# Design review: a minibinder against PurS

The target was PurS, a subunit of phosphoribosylformylglycinamidine synthase, an enzyme of purine biosynthesis.

Target sequence: MGRGTVCVYLKEGMHDPEGEKIKEALCLLGFNNITKVRVGKLYQIELEEATSNAITAACEALLVNPVIERYEILEIEE

Starting minibinder, 93 residues: MKIEELLEILKEIYESFKIIDEEGEIYELSAEEFAEYLEEKGFSEEEILDILAAAYVIYKLNSDGSGSIYALELKSGKTVIIYPRLREEFLNQ

Computed backbone of the complex, before any changes:
């Protein structure tokens, strides 16, 4: 049993209202070192064979909306 | 507000923080371990305060929080990616 860890987040230029609200609240509270907050999702996928091809197929078929999102495979434990 | 005061608050809100480094390694840290991690990575005291404040703001603005990660980009050009895990008593609240 293997595991793939994947991060999914919005493409450059897409509206990120949650990230914008977090940054706005930080600025209002006087915390100005954070310039951008990007919100995403973390998935851990367990497969019998956690190959790069299997994890990529899961991302493209199921986890990622390719119109608005991109993904990064962070870790594969075979 | 001081780092120590924020850490005491965050400890009661979050079970742990999953941190994803620039090499894709995942660490699961307590709030105090997270602050130590940031010091080791060269974040300034002011940057650490802002990052901890962001975890508090995330809780205040998003009571669910589940399944979300947050990439925090700083003026310095540094980025930290966190997955704050709410304690079970705060889930579905």
């Amino acid at each position: 049993m293997g595991r793939g860890t994947v991060c999914v987040y919005l493409k450059e230029g897409m509206h990120d209202p949650e990230g914008e609200k977090i940054k706005e609240a930080l600025c209002l509270l006087g915390f100005n070192n954070i310039t951008k907050v990007r919100v995403g999702k973390l998935y851990q996928i367990e497969l019998e064979e956690a190959t790069s091809n299997a994890i990529t197929a899961a991302c493209e078929a199921l986890l990622v909306n390719p119109v608005i999102e991109r993904y990064e495979i962070l870790e594969i434990e075979e | 507000m001081k780092i120590e005061e924020l850490l005491e608050i965050l400890k009661e809100i979050y079970e742990s923080f999953k941190i994803i480094d620039e090499e894709g390694e995942i660490y699961e840290l307590s709030a105090e371990e997270f602050a130590e991690y940031l010091e080791e990575k060269g974040f300034s005291e002011e940057e650490i305060l802002d990052i901890l404040a962001a975890a508090y703001v995330i809780y205040k603005l998003n009571s669910d929080g589940s399944g979300s990660i947050y990439a925090l980009e700083l003026k310095s050009g540094k980025t930290v990616i966190i997955y704050p895990r709410l304690r079970e008593e705060f889930l579905n609240q």

The site on PurS comprised a strand from T35 to L42, a helix bearing E18, K21, I22 and L26, and the loop between them, including F31 to I34. The binder paired its third strand with that target strand and laid its third helix against the target helix and loop.

All structures and binding effects described here were computed, not measured. Each candidate was made from the best design so far, called the reference, and compared with it.

## 1. L61T/E73Y

L61T/E73Y came out ahead in the prediction and became the reference. On the binder's pairing strand, Y73 kept the backbone hydrogen bonds to target T35 and K36, but rested against target R38 where glutamate had formed a salt bridge. An aromatic ring can lie along lysine and arginine side chains, which may have helped. Binder T61 only grazed target K21 and I22, which leucine had contacted fully. Neither mutation was tested alone.

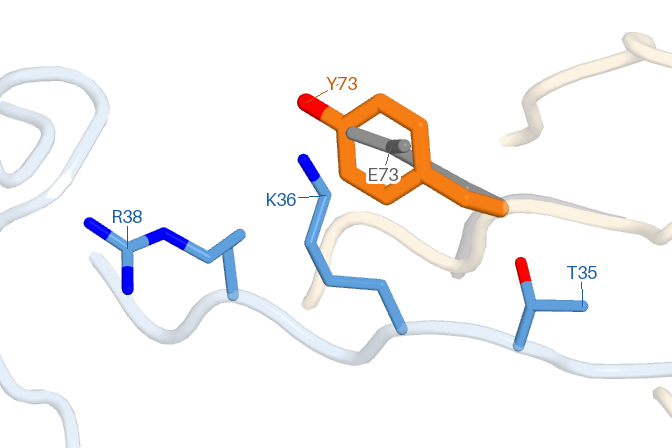
E73Y, with the old side chain in gray, the new one in orange, and target T35, K36 and R38 in blue. Throughout, dashed lines are the polar contacts of just the one model drawn; a bond that most other predictions lack is treated as absent in the text.

## 2. A54Q/L74I

Predicted binding was far weaker with A54Q/L74I, and the candidate could not be placed reliably on the target. In the reference, binder A54 had faced target L26, and binder L74 had touched target I34. Glutamine may have been too large for the space between the helices, although branching at position 74 could also have contributed.

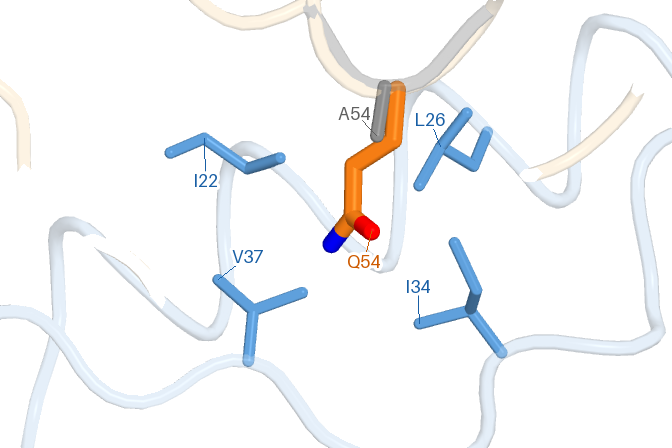
A54Q, laid onto the reference pose, with target I22, L26, I34 and V37.

## 3. G65K/I69L

G65K/I69L was a better predicted binder, and both mutations were carried forward. Binder loop position 65 had no lasting target contact before or after. On the pairing strand, L69 met the same target residues as isoleucine: C7, Y9 and G40 to L42. Binder T61 settled against target K21, but the contacts offered no clear explanation for the gain.

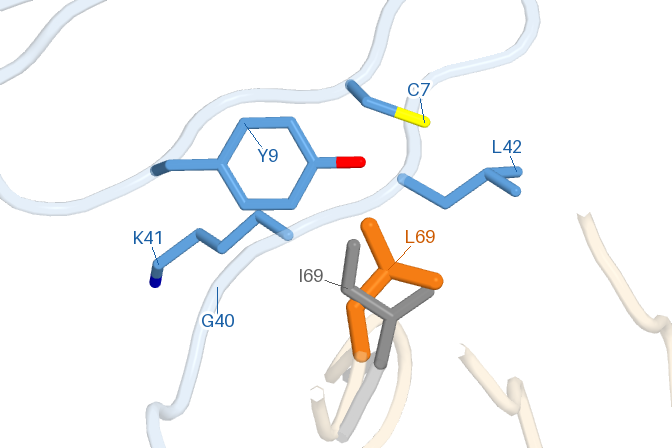
I69L with target C7, Y9, G40, K41 and L42.

## 4. I26R/D50Y

I26R/D50Y was predicted to impair binding and was dropped. D50, on the binder helix, had hydrogen-bonded to target N33 and to the backbone of N32 and N33. Tyrosine stayed against this loop but lost those bonds. That loss may have outweighed the new bonds from R26 on the binder's second strand, including a salt bridge to target E75.

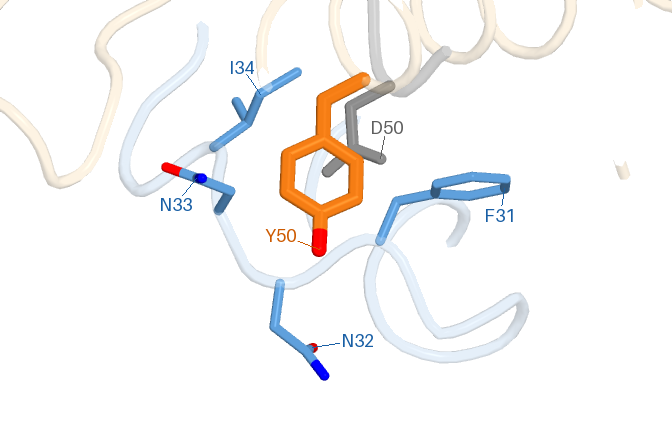
D50Y with target F31, N32, N33 and I34.

## 5. K18N/I20P

K18N/I20P, in the binder's first strand, fell behind in the prediction. N18 lost lysine's marginal contact with target Q44, while P20 still touched target L74. Elsewhere, binder T61 eased away from target K21. Proline lacks a backbone amide hydrogen and fits poorly in most strands, so the cost may have arisen within the binder's fold.

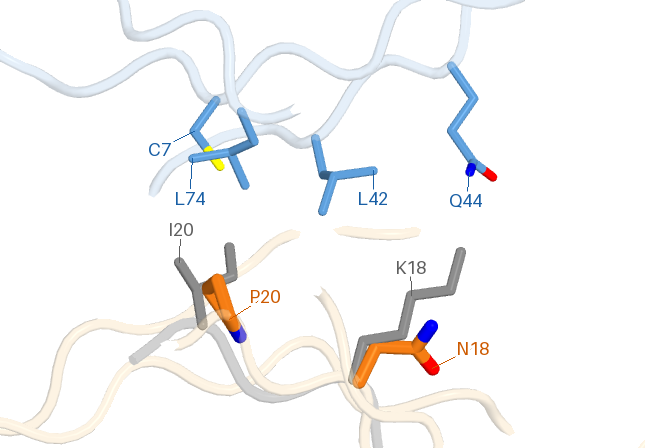
K18N/I20P with target C7, L42, Q44 and L74.

## 6. E46T/Y73E

E46T/Y73E made a poorer predicted binder. Restoring binder E73 recovered the salt bridge to target R38 at the expense of tyrosine's packing there. On the binder helix, T46 replaced packing against target N33 with a backbone hydrogen bond, and binder D50 and L74 both loosened from target I34. The result fitted a preference for tyrosine at 73 without isolating it.

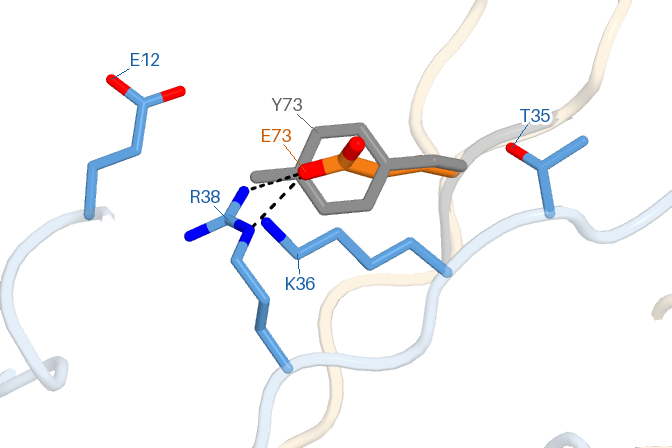
Y73E with target E12, T35, K36 and R38.

## 7. L69V/L74F

With L69V/L74F, predicted binding was weaker. Binder V69 kept its backbone bond to target G40 but no longer reached target Y9 or K41. Further along the binder strand, F74 contacted target N33 and I34 as leucine had. Reduced coverage by the shorter valine was a plausible cause, though phenylalanine's bulk may also have mattered.

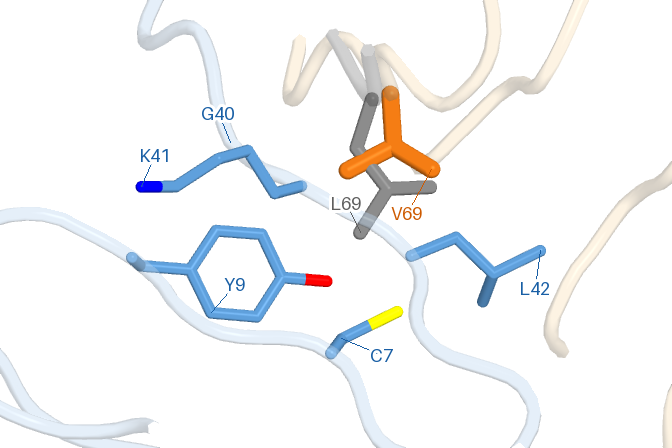
L69V with target C7, Y9, G40, K41 and L42.

## 8. L69D/L74I

L69D/L74I came out far behind in the prediction. Binder D69 hydrogen-bonded to the target backbone at G40 and K41, but gave up contact with C7, Y9 and L42. Placing a charge on this largely nonpolar patch was probably costly. Binder I74 only skimmed target N33 to T35, and its presence in candidate 2 as well made it another suspect.

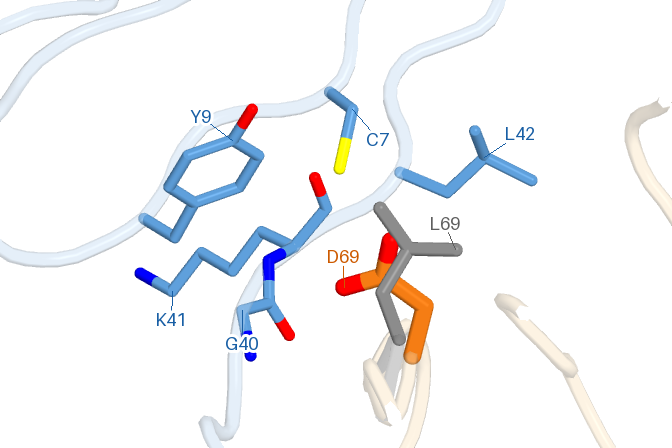
L69D with target C7, Y9, G40, K41 and L42.

## 9. A54K/I58L

A54K/I58L was predicted to impair binding severely, and no dependable bound arrangement emerged. Binder A54 and I58, a helical turn apart, had rested on target L26 and I22 respectively. As in candidate 2, a long polar side chain at 54 may have kept the helices from meeting, although the effect of I58L could not be separated.

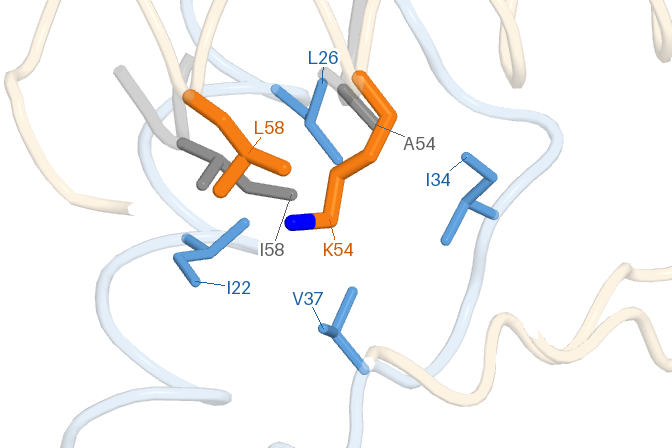
A54K/I58L with target I22, L26, I34 and V37.

## 10. I26F/A53E

The I26F/A53E candidate was a poorer predicted binder than the reference. Binder F26 kept contact with target L74 but exchanged E75 for L42. On the binder helix, E53 reached target L26 as well as F31, while binder L74 lost its hold on target I34. A carboxylate between leucine and phenylalanine may have cost more than the added contact returned.

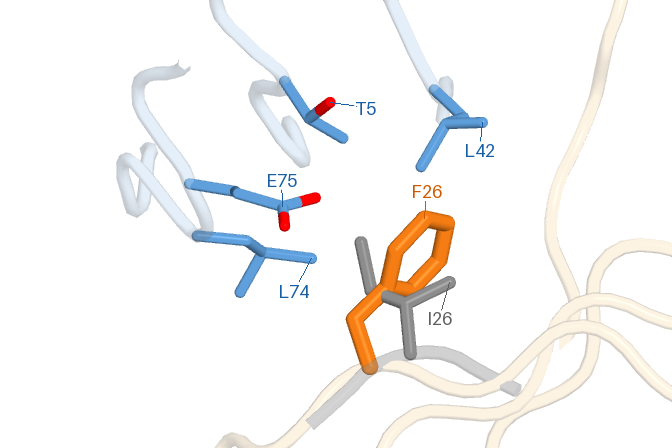
I26F with target T5, L42, L74 and E75.

## 11. K18R/Y73M

K18R/Y73M weakened predicted binding. Binder R18 remained at the fringe, brushing target L42 and Q44. Binder M73 preserved the strand's hydrogen bonds and its contact with target K36, but no longer lay against R38. Together with candidates 1 and 6, this suggested that a ring spanning both target side chains was useful.

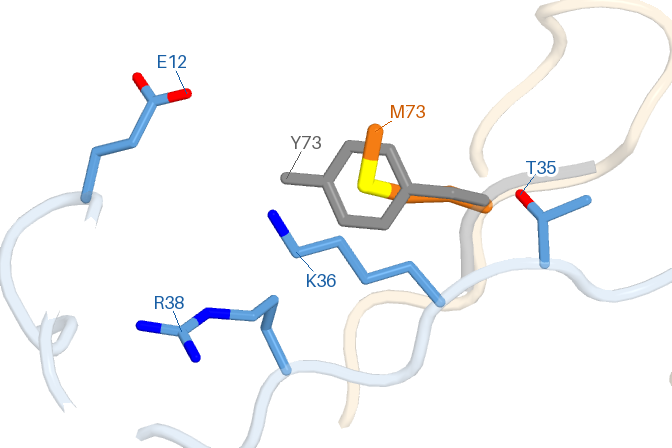
Y73M with target E12, T35, K36 and R38.

## 12. L49I/I58V

L49I/I58V left predicted binding about the same, so the reference stood. On the binder helix, I49 still met target F31 and V58 still met target I22. These conservative changes appeared to preserve the hydrophobic face, and the loss of packing between binder E46 and target N33 carried no evident penalty.

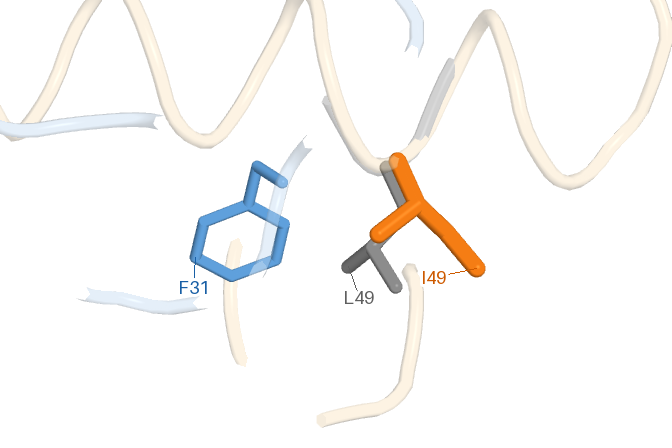
L49I with target F31.

## 13. L49Y/I51V

L49Y/I51V came out roughly level in the prediction and was not kept. Binder Y49 took over leucine's contact with target F31, and position 51 remained only lightly in touch with target I34. Binder E47 replaced E46 against target N33. Position 49 seemed to accept quite different shapes.

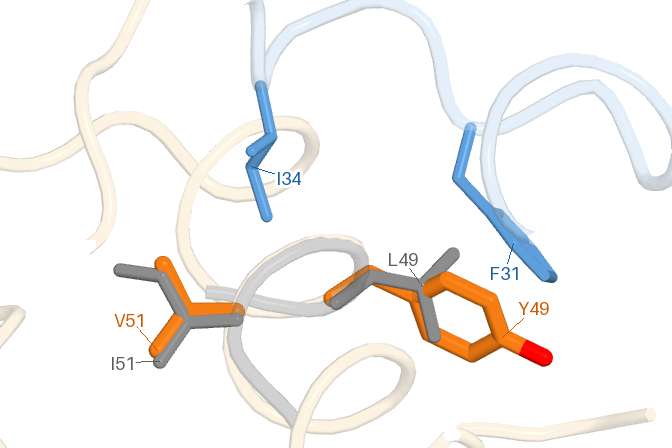
L49Y/I51V with target F31 and I34.

## 14. E46Q/L72V

Predicted binding was essentially unchanged by E46Q/L72V, and the reference was retained. Binder Q46 made only glancing contact with target N33. On the pairing strand, V72 kept target I34 but lost V37, which binder Y70 now contacted, perhaps compensating for the shorter side chain.

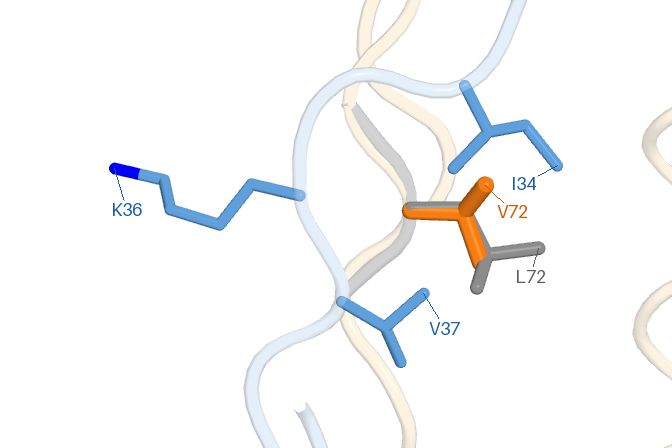
L72V with target I34, K36 and V37.

## 15. A54Y/Y83W

A54Y/Y83W was a far poorer predicted binder. Binder Y54 reached beyond target L26 to I22, I34 and V37, but binder V57 and I58 came away from target I22, and T61 from target K21. Binder W83 touched target L42 as tyrosine had. The large ring at 54 probably wedged the helices apart, consistent with candidates 2 and 9.

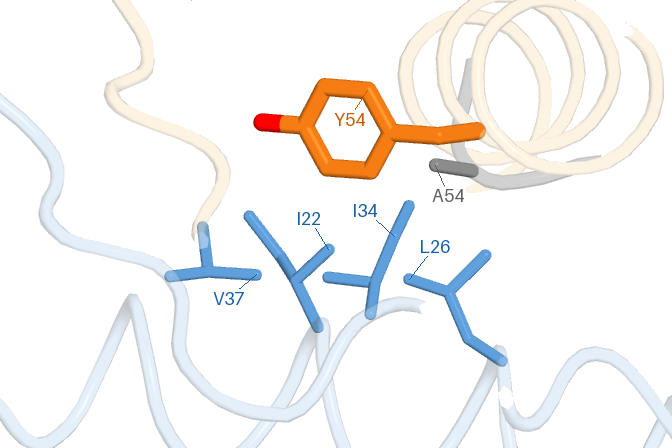
A54Y with target I22, L26, I34 and V37.

## 16. L49R/A71T

L49R/A71T was predicted to improve binding and became the reference. Binder R49 maintained contact with target F31, and T71 kept the backbone bond to target R38. The contacts did not explain the gain, as binder G67 and L69 actually lost their interactions with target L42. Threonine's preference for strands, or arginine's combination of a nonpolar stem and a water-facing tip, may have helped.

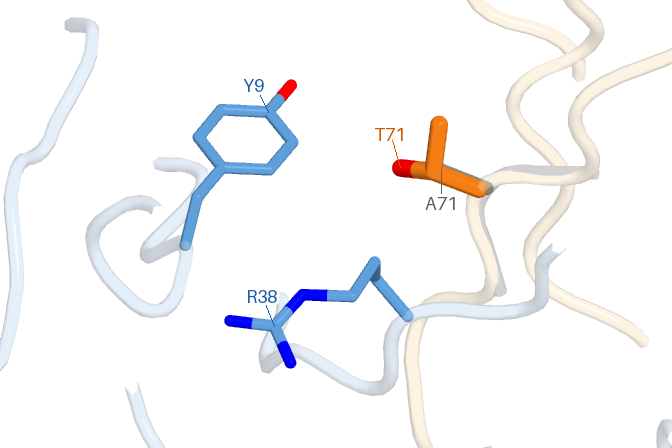
A71T with target Y9 and R38.

## The resulting design

Candidate 16 was the best overall, carrying L49R/L61T/G65K/I69L/A71T/E73Y. Its predicted binding was far stronger than that of the starting design, and its interface was modelled with confidence.

Final sequence: MKIEELLEILKEIYESFKIIDEEGEIYELSAEEFAEYLEEKGFSEEEIRDILAAAYVIYKTNSDKSGSLYTLYLKSGKTVIIYPRLREEFLNQ

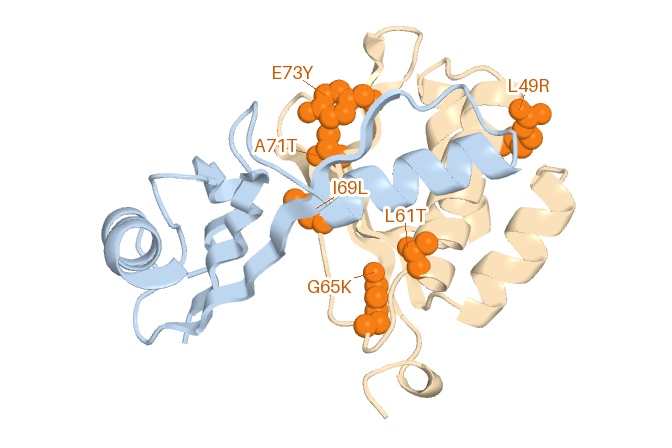
The final complex, with the target in pale blue, the binder in pale orange and side chains that differ from the start as orange spheres.

## What PurS wants from a binder

The predictions favored a binder strand paired with target T35 to G40, with leucine at binder position 69 covering target C7 and Y9, and tyrosine at 73 lying across target K36 and R38. The best design also had threonine at 71 and leucine at 74. Binder Y70, never varied, linked this strand to target E18 and I22.

On the binder helix, they favored aspartate at 50 to hydrogen-bond with the target loop, small alanines at 53 and 54, and aliphatic residues at 57 and 58 against target I22. Binder position 49 was permissive, reaching target F31 with aliphatic, aromatic or arginine side chains.

The clearest binder changes to avoid were larger residues at 54 and aspartate at 69, with isoleucine at 74 also suspect. Tyrosine at 50, glutamate at 53, valine at 69 and proline at 20 accompanied weaker predicted binding too. Because every candidate combined mutations, these preferences at individual positions remained inferences.